User: How can a binder cover a site where greasy phenylalanine, tryptophan and methionine side chains lie among charged ones, without stranding those charges away from water? My target is a bacterial TfoX family protein, and the starting design is a helical minibinder of 91 residues.

Target: MPLAAFNEKHKETLDEMLLPIPGVKAGKMFGLPGYYVDGKLFACVWEDGVSLKVPPEVREELLAKRGVEPFVPMEGRPMKEWVLINRKNSRDYLKLEDAFVSAVEYVLSLPKKSPRKKIKR

Starting design: SEEEEEREAFEEIMDRVIERGAILERMVERMLRGGKFSKEAKREIMEGLEEIIKEIAELIEEVHDEEEREELKEYREVVKELLKMLKEYKQ

A model of the two together, with the target as the first chain:
Amino acid sequence: MPLAAFNEKHKETLDEMLLPIPGVKAGKMFGLPGYYVDGKLFACVWEDGVSLKVPPEVREELLAKRGVEPFVPMEGRPMKEWVLINRKNSRDYLKLEDAFVSAVEYVLSLPKKSPRKKIKR
Amino acid sequence: SEEEEEREAFEEIMDRVIERGAILERMVERMLRGGKFSKEAKREIMEGLEEIIKEIAELIEEVHDEEEREELKEYREVVKELLKMLKEYKQ
Repeated sequence: MPLAAFNEKHKETLDEMLLPIPGVKAGKMFGLPGYYVDGKLFACVWEDGVSLKVPPEVREELLAKRGVEPFVPMEGRPMKEWVLINRKNSRDYLKLEDAFVSAVEYVLSLPKKSPRKKIKR
Repeated sequence: SEEEEEREAFEEIMDRVIERGAILERMVERMLRGGKFSKEAKREIMEGLEEIIKEIAELIEEVHDEEEREELKEYREVVKELLKMLKEYKQ
């Protein structure tokens, strides 16, 4: 089965919309276009859609829109803070700029803590 | 309290493992089904699987519930098998 890597027009649109935001950097997530702020991923061009990490209230609002669904990369494994936004016309993502800004703000508000190894004797 | 901090740290690692694991499993599935991935993307996926294996080992050492420990051990073996398949795979 041929598998599309990702939608190039979505990437072009997201580059246009997101890279002007201070601190946002484009990168790769296992070969897919990813968008980072403060080293944290907040959006990805996922196959023919765009995945987006958002706070619970924004997530609920987005899920009520047509073409928006829970982000489930593997069956039975939904990512709780993420949605997948499907649009046939890549330019329609520009209409969702507020959601992407919310994602940036959300990720920046998250703690940077990682569990650290404890030295035990 | 220390107990609450340790539990929050454990759950944070667990959530990271589950979410990254799901993404990595999907990428391996796409590659093995004939998807085209650059050598760099393949390397990143393999490194991600190796990191998940290490994080699962840490969770196994911290978890108190025996059933959860066994589930973690089973998942670690799944990830190890994916890594082995990927090492043997030619694109």

Reply: It has to fit the nonpolar surface while offering partners to any polar groups it buries. The structures and binding changes here all come from a model's calculations, not from measurements. Every swap is in the binder, and each trial is compared with the current lead, the best design so far.

User: What does E12L/G21H/A22F/I23V do in helix 1?

Reply: E12 and G21 only graze target K113 and R77, respectively. A22 rests against target P73, M74 and R77, and I23 against M29, F30, W46, P73 and M79. Predicted binding is far weaker, and the variant has no reliable placement. Phenylalanine may crowd position 22 while valine underfills 23, but neither is tested alone.

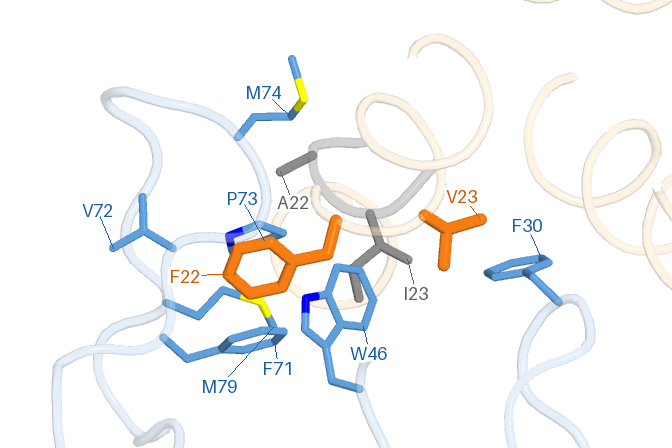
I23V and A22F, overlaid on the earlier pose near target F30, W46 and P73, with old side chains gray, new ones orange and target residues blue. In every panel, a dashed line is a polar contact in that particular model; the description keeps to bonds found in a majority of the models.

User: And E25L/E44Y?

Reply: E25 touches target M74 and forms a salt bridge with R77, while E44, in helix 2, lies against target F30. The pair scores far below the starting design, with no dependable pose. Leucine cannot pair with arginine's charge, which may contribute.

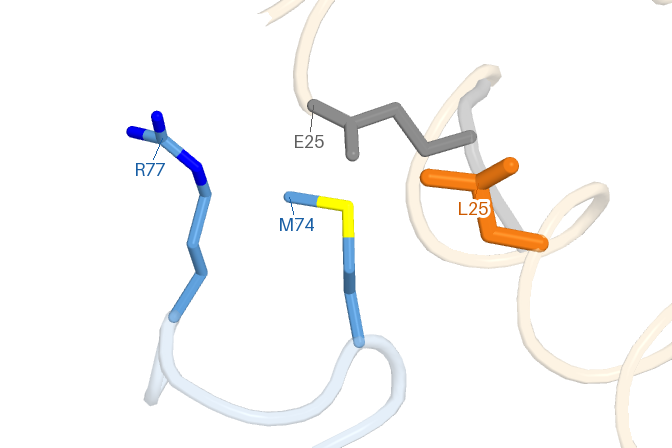
E25L beside target M74 and R77.

User: What about E25H alone?

Reply: This replaces the same glutamate beside target M74 and R77. Predicted affinity decreases, and the binder's placement is uncertain. Histidine is polar but not negative, so the charge at 25 probably matters.

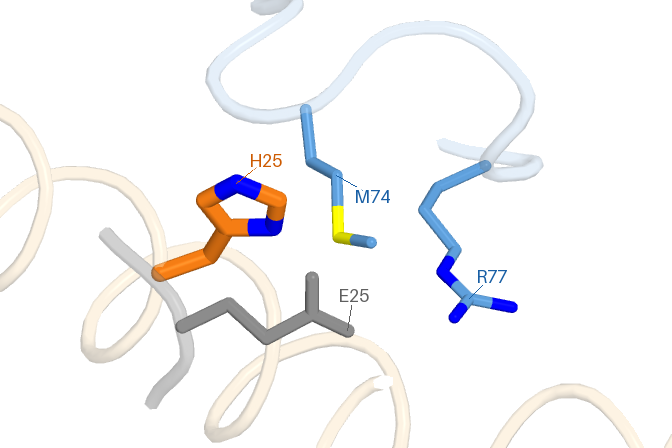
E25H with target M74 and R77.

User: How does E12Q fare?

Reply: E12 only brushes target K113. The swap is predicted to weaken binding, and no clear pose emerges. Glutamine keeps roughly the same shape, which points to charge, though so faint a contact explains little.

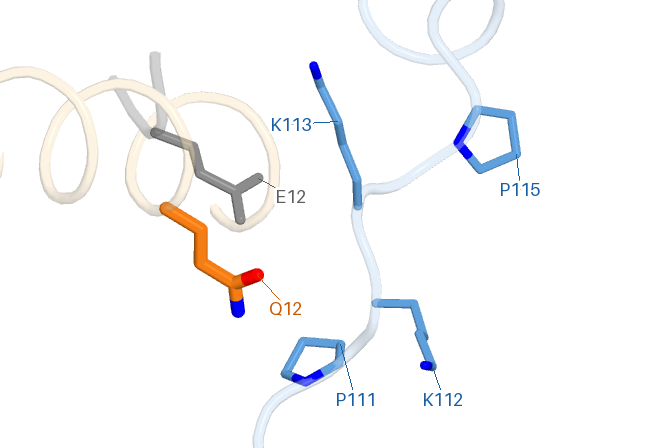
E12Q near target P111, K112 and K113.

User: What happens with E19R/L24F/R30V/R33Y?

Reply: Along helix 1, E19 meets target M79, L24 meets target F30, and R33 skims target L3. R30 hydrogen-bonds to the target backbone at A4 and A5 and pairs with E47. Predicted affinity is much lower, with no trustworthy pose. Valine cannot make those polar contacts, one possible cause among several.

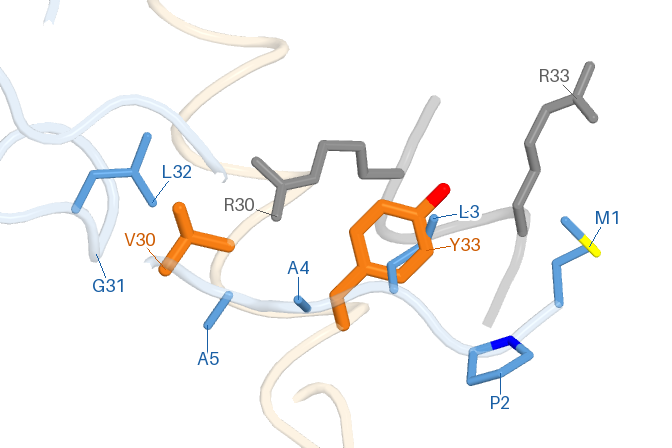
R30V and R33Y, overlaid on the earlier pose near target L3, A4 and A5.

User: And L24A/M27Q?

Reply: Both helix 1 residues lie against target F30, and M27 also reaches target L32 and W46. Predicted binding is stronger, making this the current lead. A24 still touches target F30, while Q27 contacts F30 and L32 and hydrogen-bonds to the F30 backbone. The binder shifts, giving E12 a salt bridge with target K53 and drawing I23 away from target P73 and M79. A smaller neighbor may let the glutamine amide reach the backbone, but the two effects cannot be separated.

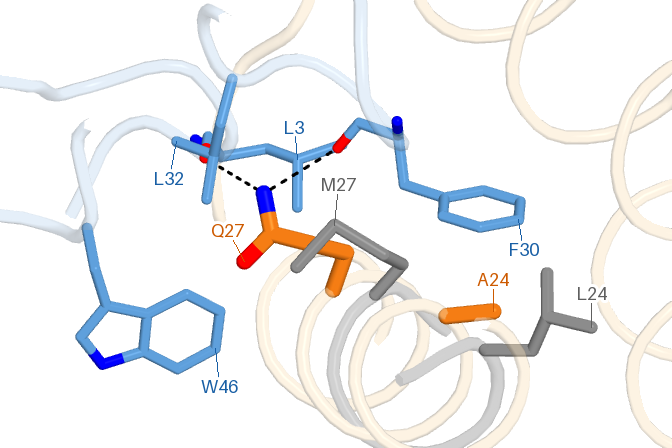
M27Q and L24A near target F30, L32 and W46.

User: With those carried forward, what does G35L/E55Y do?

Reply: G35, in a loop, grazes target L3, and E55 in helix 2 has no steady partner. Predicted affinity decreases sharply, leaving the pose unresolved. The loop may need glycine's flexibility, though contacts do not settle this.

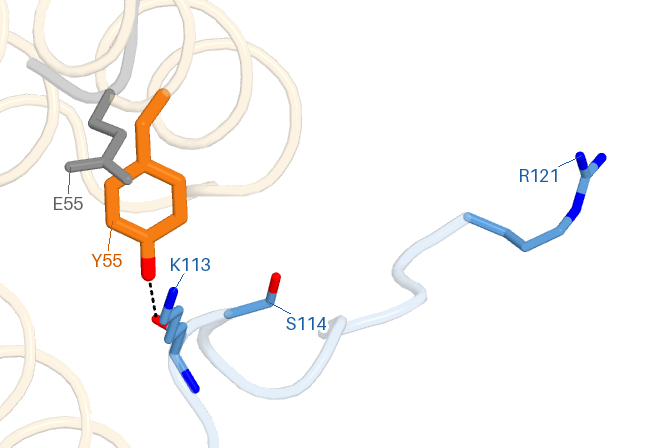
E55Y near target K113, S114 and R121.

User: How about R26K/E58R?

Reply: R26 in helix 1 lies on target W46 and M74 and pairs with E47, while E58 in helix 2 skims target K113. This scores below the current lead. K26 keeps the packing but loses the salt bridge, and R58 finds no stable partner. Lysine's shorter reach or the charge reversal at 58 could be responsible.

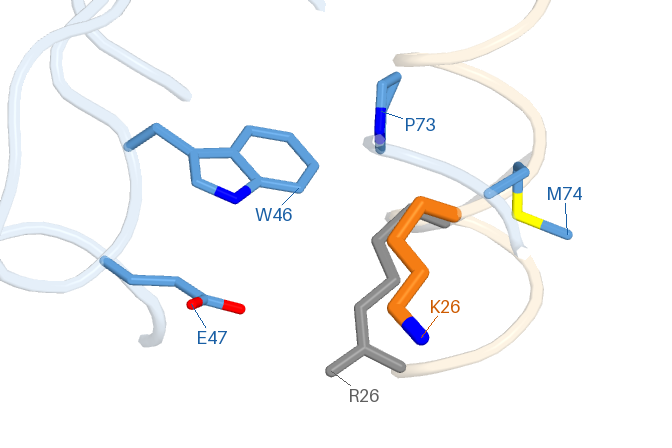
R26K beside target W46, E47 and M74.

User: What about E6R/K36R?

Reply: E6 in helix 1 has no lasting target contact, and loop residue K36 shares a backbone hydrogen bond with target L3. The swaps are predicted to weaken binding greatly, and no reliable pose remains. Arginine could make the same backbone bond, so the contacts offer no explanation.

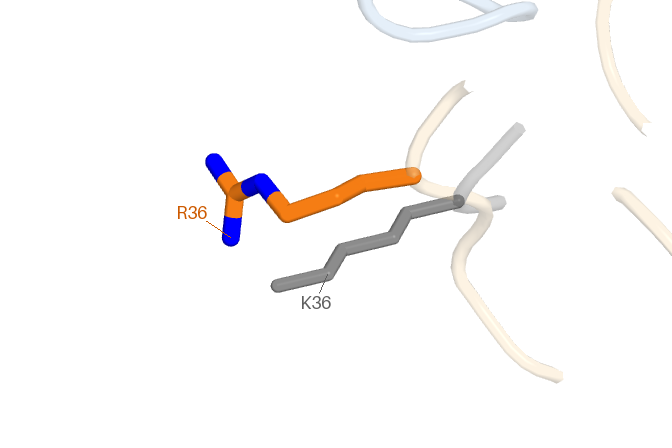
K36R, with no target residue close enough to draw.

User: And E8A/R26Y/R30K/I45V?

Reply: E8 in helix 1 touches target P111, and I45 in helix 2 touches target F30. R26 meets target W46, M74 and E47, while R30 now only skims target L3, A5 and E47. Predicted affinity is lower. A8 and V45 keep their partners, Y26 packs similarly and hydrogen-bonds to target E47, and K30 grazes only target L3. Shorter side chains at 30 or 45 may fit less well, but no single cause stands out.

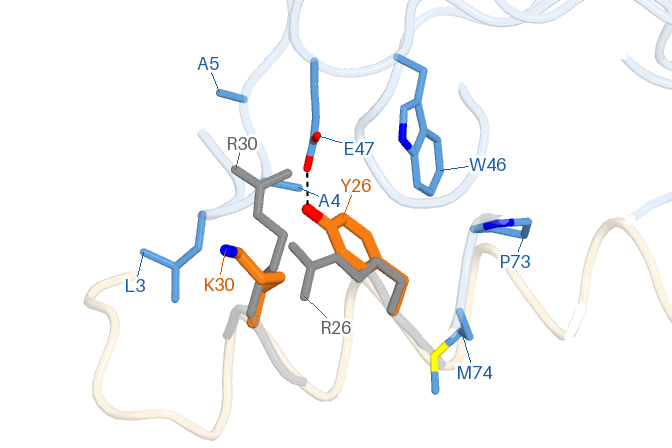
R26Y and R30K near target L3, W46 and E47.

User: What does E8A do by itself?

Reply: It removes the glutamate lying against target P111. Predicted affinity increases, so E8A joins the current lead. Alanine touches the same proline, and the contacts show no clear cause. A methyl group may suit that nonpolar ring better than a carboxylate does.

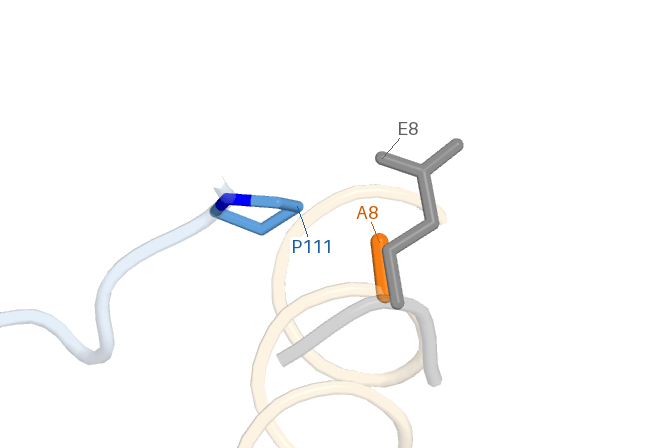
E8A beside target P111.

User: How does A22H/A24G/R26Y/I45V fare?

Reply: A22 touches target R77, A24 target F30, R26 target W46, P73 and M74, and I45 target L3 and F30. The variant scores far below the current lead. H22 and Y26 hydrogen-bond to target R77 and E47, respectively. However, G24 hardly reaches target F30, V45 loses target L3, and binder E44 loses its bond to the F30 backbone. Thinner packing around that phenylalanine plausibly outweighs the new bonds, and glycine may also loosen the helix.

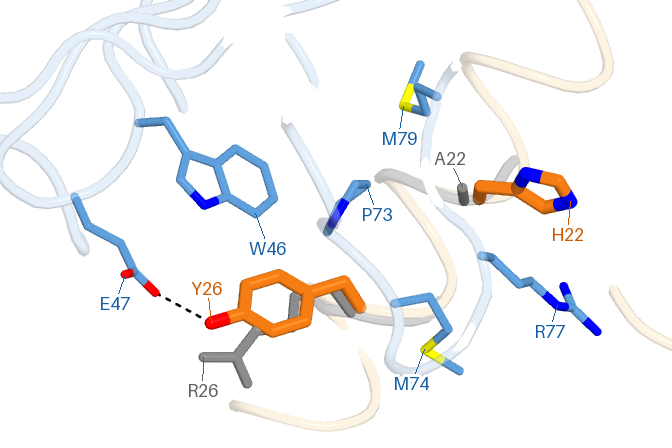
R26Y and A22H near target W46, E47 and R77.

User: What about E40K?

Reply: E40 sits in helix 2 without a steady target contact. Predicted binding is much weaker. K40 has no partner either, but binder E44, a turn away, loses its packing on target F30 and its hydrogen bonds to the F30 and G31 backbone. The charge reversal seems to act indirectly, by disturbing that neighbor.

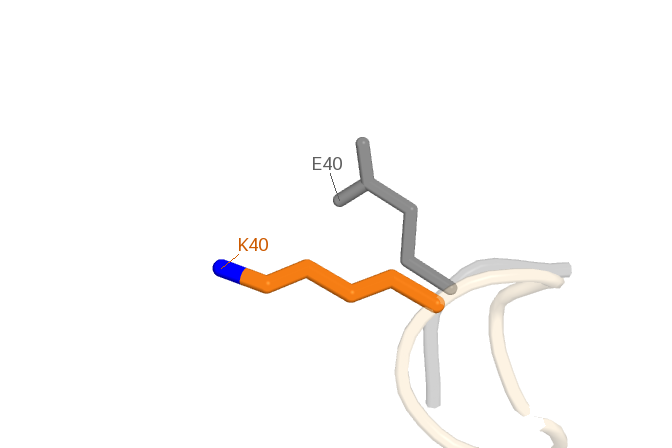
E40K, with no target residue near enough to show.

User: And E19R/E25F?

Reply: E19 now pairs with target K53, touches M79 and W82, and hydrogen-bonds to W82, close to the target's negative E81. E25 meets target M74 and R77. Predicted affinity is far lower, and the binder cannot be placed with confidence. Both swaps remove salt-bridging acids, and arginine would probably repel target K53.

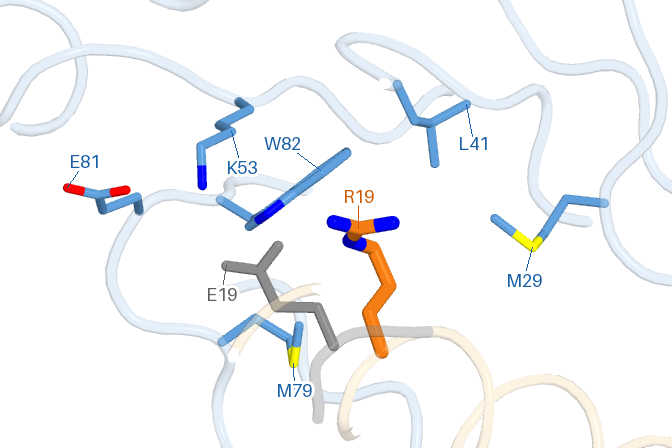
E19R among target K53, M79, E81 and W82.

User: What happens with A8D/Q27F/F37Y/I45F?

Reply: A8 touches target P111, and Q27 bonds to the target F30 backbone. Loop residue F37 rests on target L3, and I45 on both L3 and F30. This scores far below the current lead, with no settled pose. Phenylalanine cannot replace glutamine's hydrogen bond, and the added rings may crowd target F30.

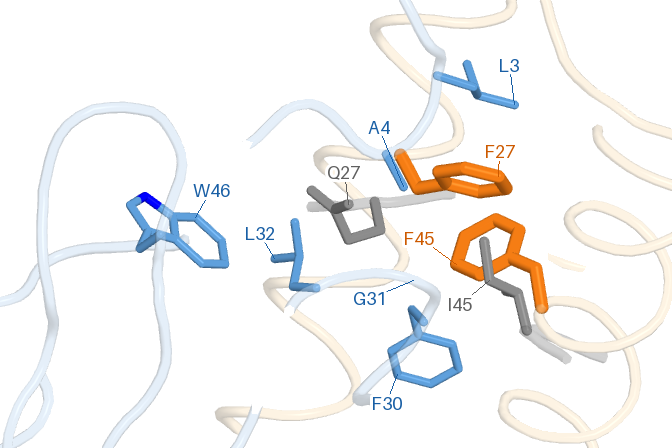
Q27F and I45F near target L3, F30 and L32.

User: How about A24Y/R30Y?

Reply: A24 sits against target F30, and R30 forms a salt bridge with target E47 in the current lead. Predicted affinity decreases steeply, and the pose is uncertain. Tyrosine may be too bulky at 24, and at 30 it gives up the positive charge.

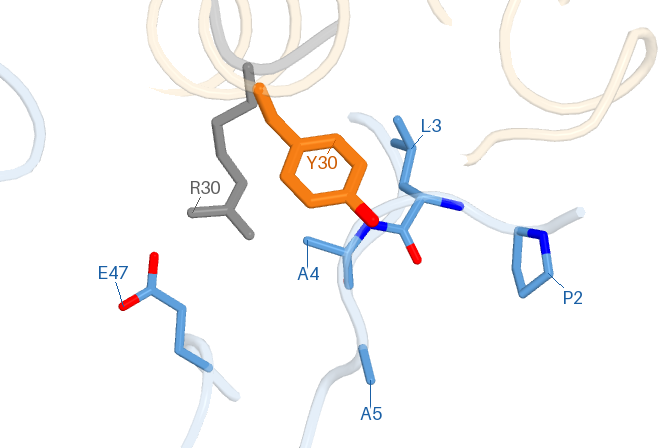
R30Y, overlaid on the earlier pose near target L3, A5 and E47.

User: What does A22H do alone?

Reply: A22 lies against target R77. The swap is predicted to strengthen binding and enters the current lead. H22 keeps the same partner, perhaps offering the flat end of the arginine a broader surface. The earlier loss involving A22H therefore probably stems from its companions or the combination.

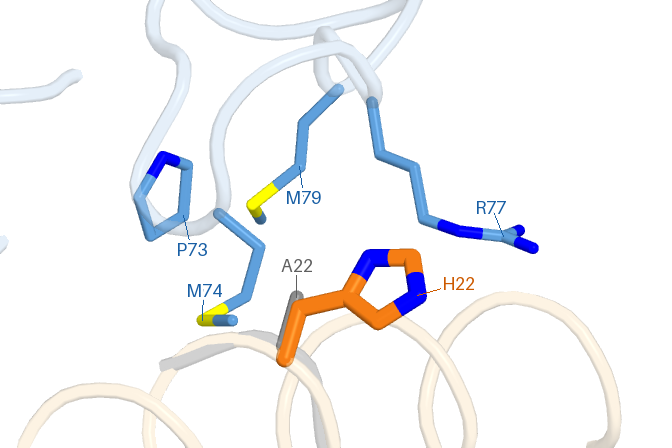
A22H near target P73, M74 and R77.

User: And E12Q on this design?

Reply: E12 now rests on target L110 and P111. Predicted binding is far weaker. Q12 keeps both contacts, but binder E62 loses a salt bridge with target K113 and I23 loses target P73, despite gains elsewhere such as R26 pairing with target E47. Both trials of this swap suggest that negative charge helps near this lysine-rich stretch of the target.

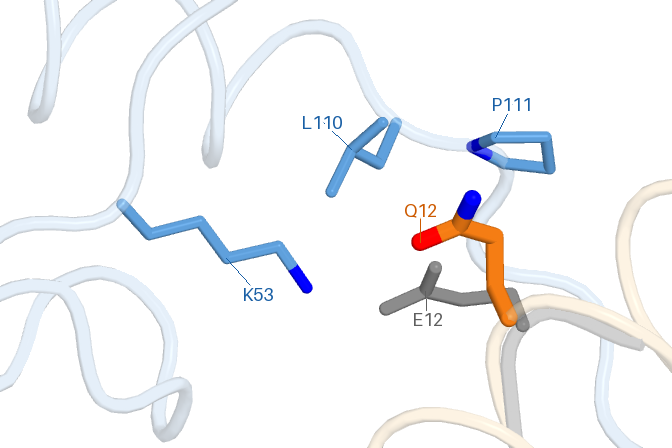
E12Q near target K53, L110 and P111.

User: What about R26Y/A41L/K42R/K54E?

Reply: R26 lies on target W46 and P73, while the other three, in helix 2, have no steady partners. Predicted affinity is higher, and this becomes the current lead. Y26 contacts target L32, W46, E47 and M74 and hydrogen-bonds to E47. Binder L41 reaches target F30 and G31, whereas R42 and E54 find no lasting contact. The pose shifts, so binder R16 bonds to the backbone of the target's own L41, and A8 leaves target P111. Broader nonpolar coverage may explain the gain. R26Y also appears in two losing variants, both with I45V, so it cannot take the credit alone.

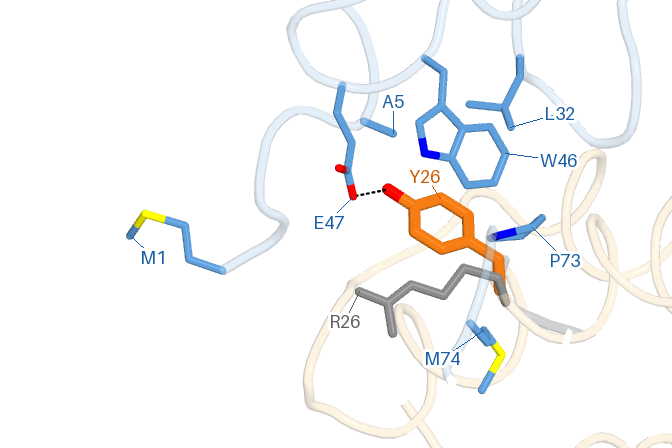
R26Y among target L32, W46, E47 and M74.

User: Which design is best overall?

Reply: That one, which carries E8A/A22H/L24A/R26Y/M27Q/A41L/K42R/K54E. Its predicted binding is far stronger than the starting design's, and its interface is modelled with confidence.

Final design: SEEEEERAAFEEIMDRVIERGHIAEYQVERMLRGGKFSKELRREIMEGLEEIIEEIAELIEEVHDEEEREELKEYREVVKELLKMLKEYKQ

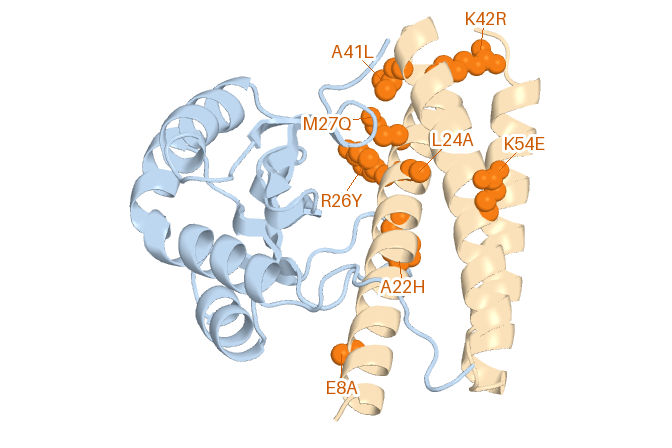
The whole final complex, with the target pale blue, the binder pale orange and side chains that differ from the start as orange spheres.

User: So what does this target want from a binder?

Reply: The predictions favor a snug nonpolar center around target F30 and W46, supplied by binder I23, a small A24, and L41 and I45. Beside it they favor side chains that both pack and hydrogen-bond: Q27 to the target F30 backbone and Y26 to target E47. Those preferences come from combined swaps, while single swaps support histidine at 22, against target R77, and alanine at 8.

Around that center, the predictions favor acids at binder positions 12 and 19, facing target K53, and at 25, facing target R77. They disfavor neutralizing 12 or 25 and reversing the charge at 40, even though it has no steady contact. With less certainty, they also argue against replacing binder R30, putting a positive charge at 19, trimming 23 or 45 to valine or 24 to glycine, and crowding target F30 with aromatic rings at 24, 27, 44 or 45.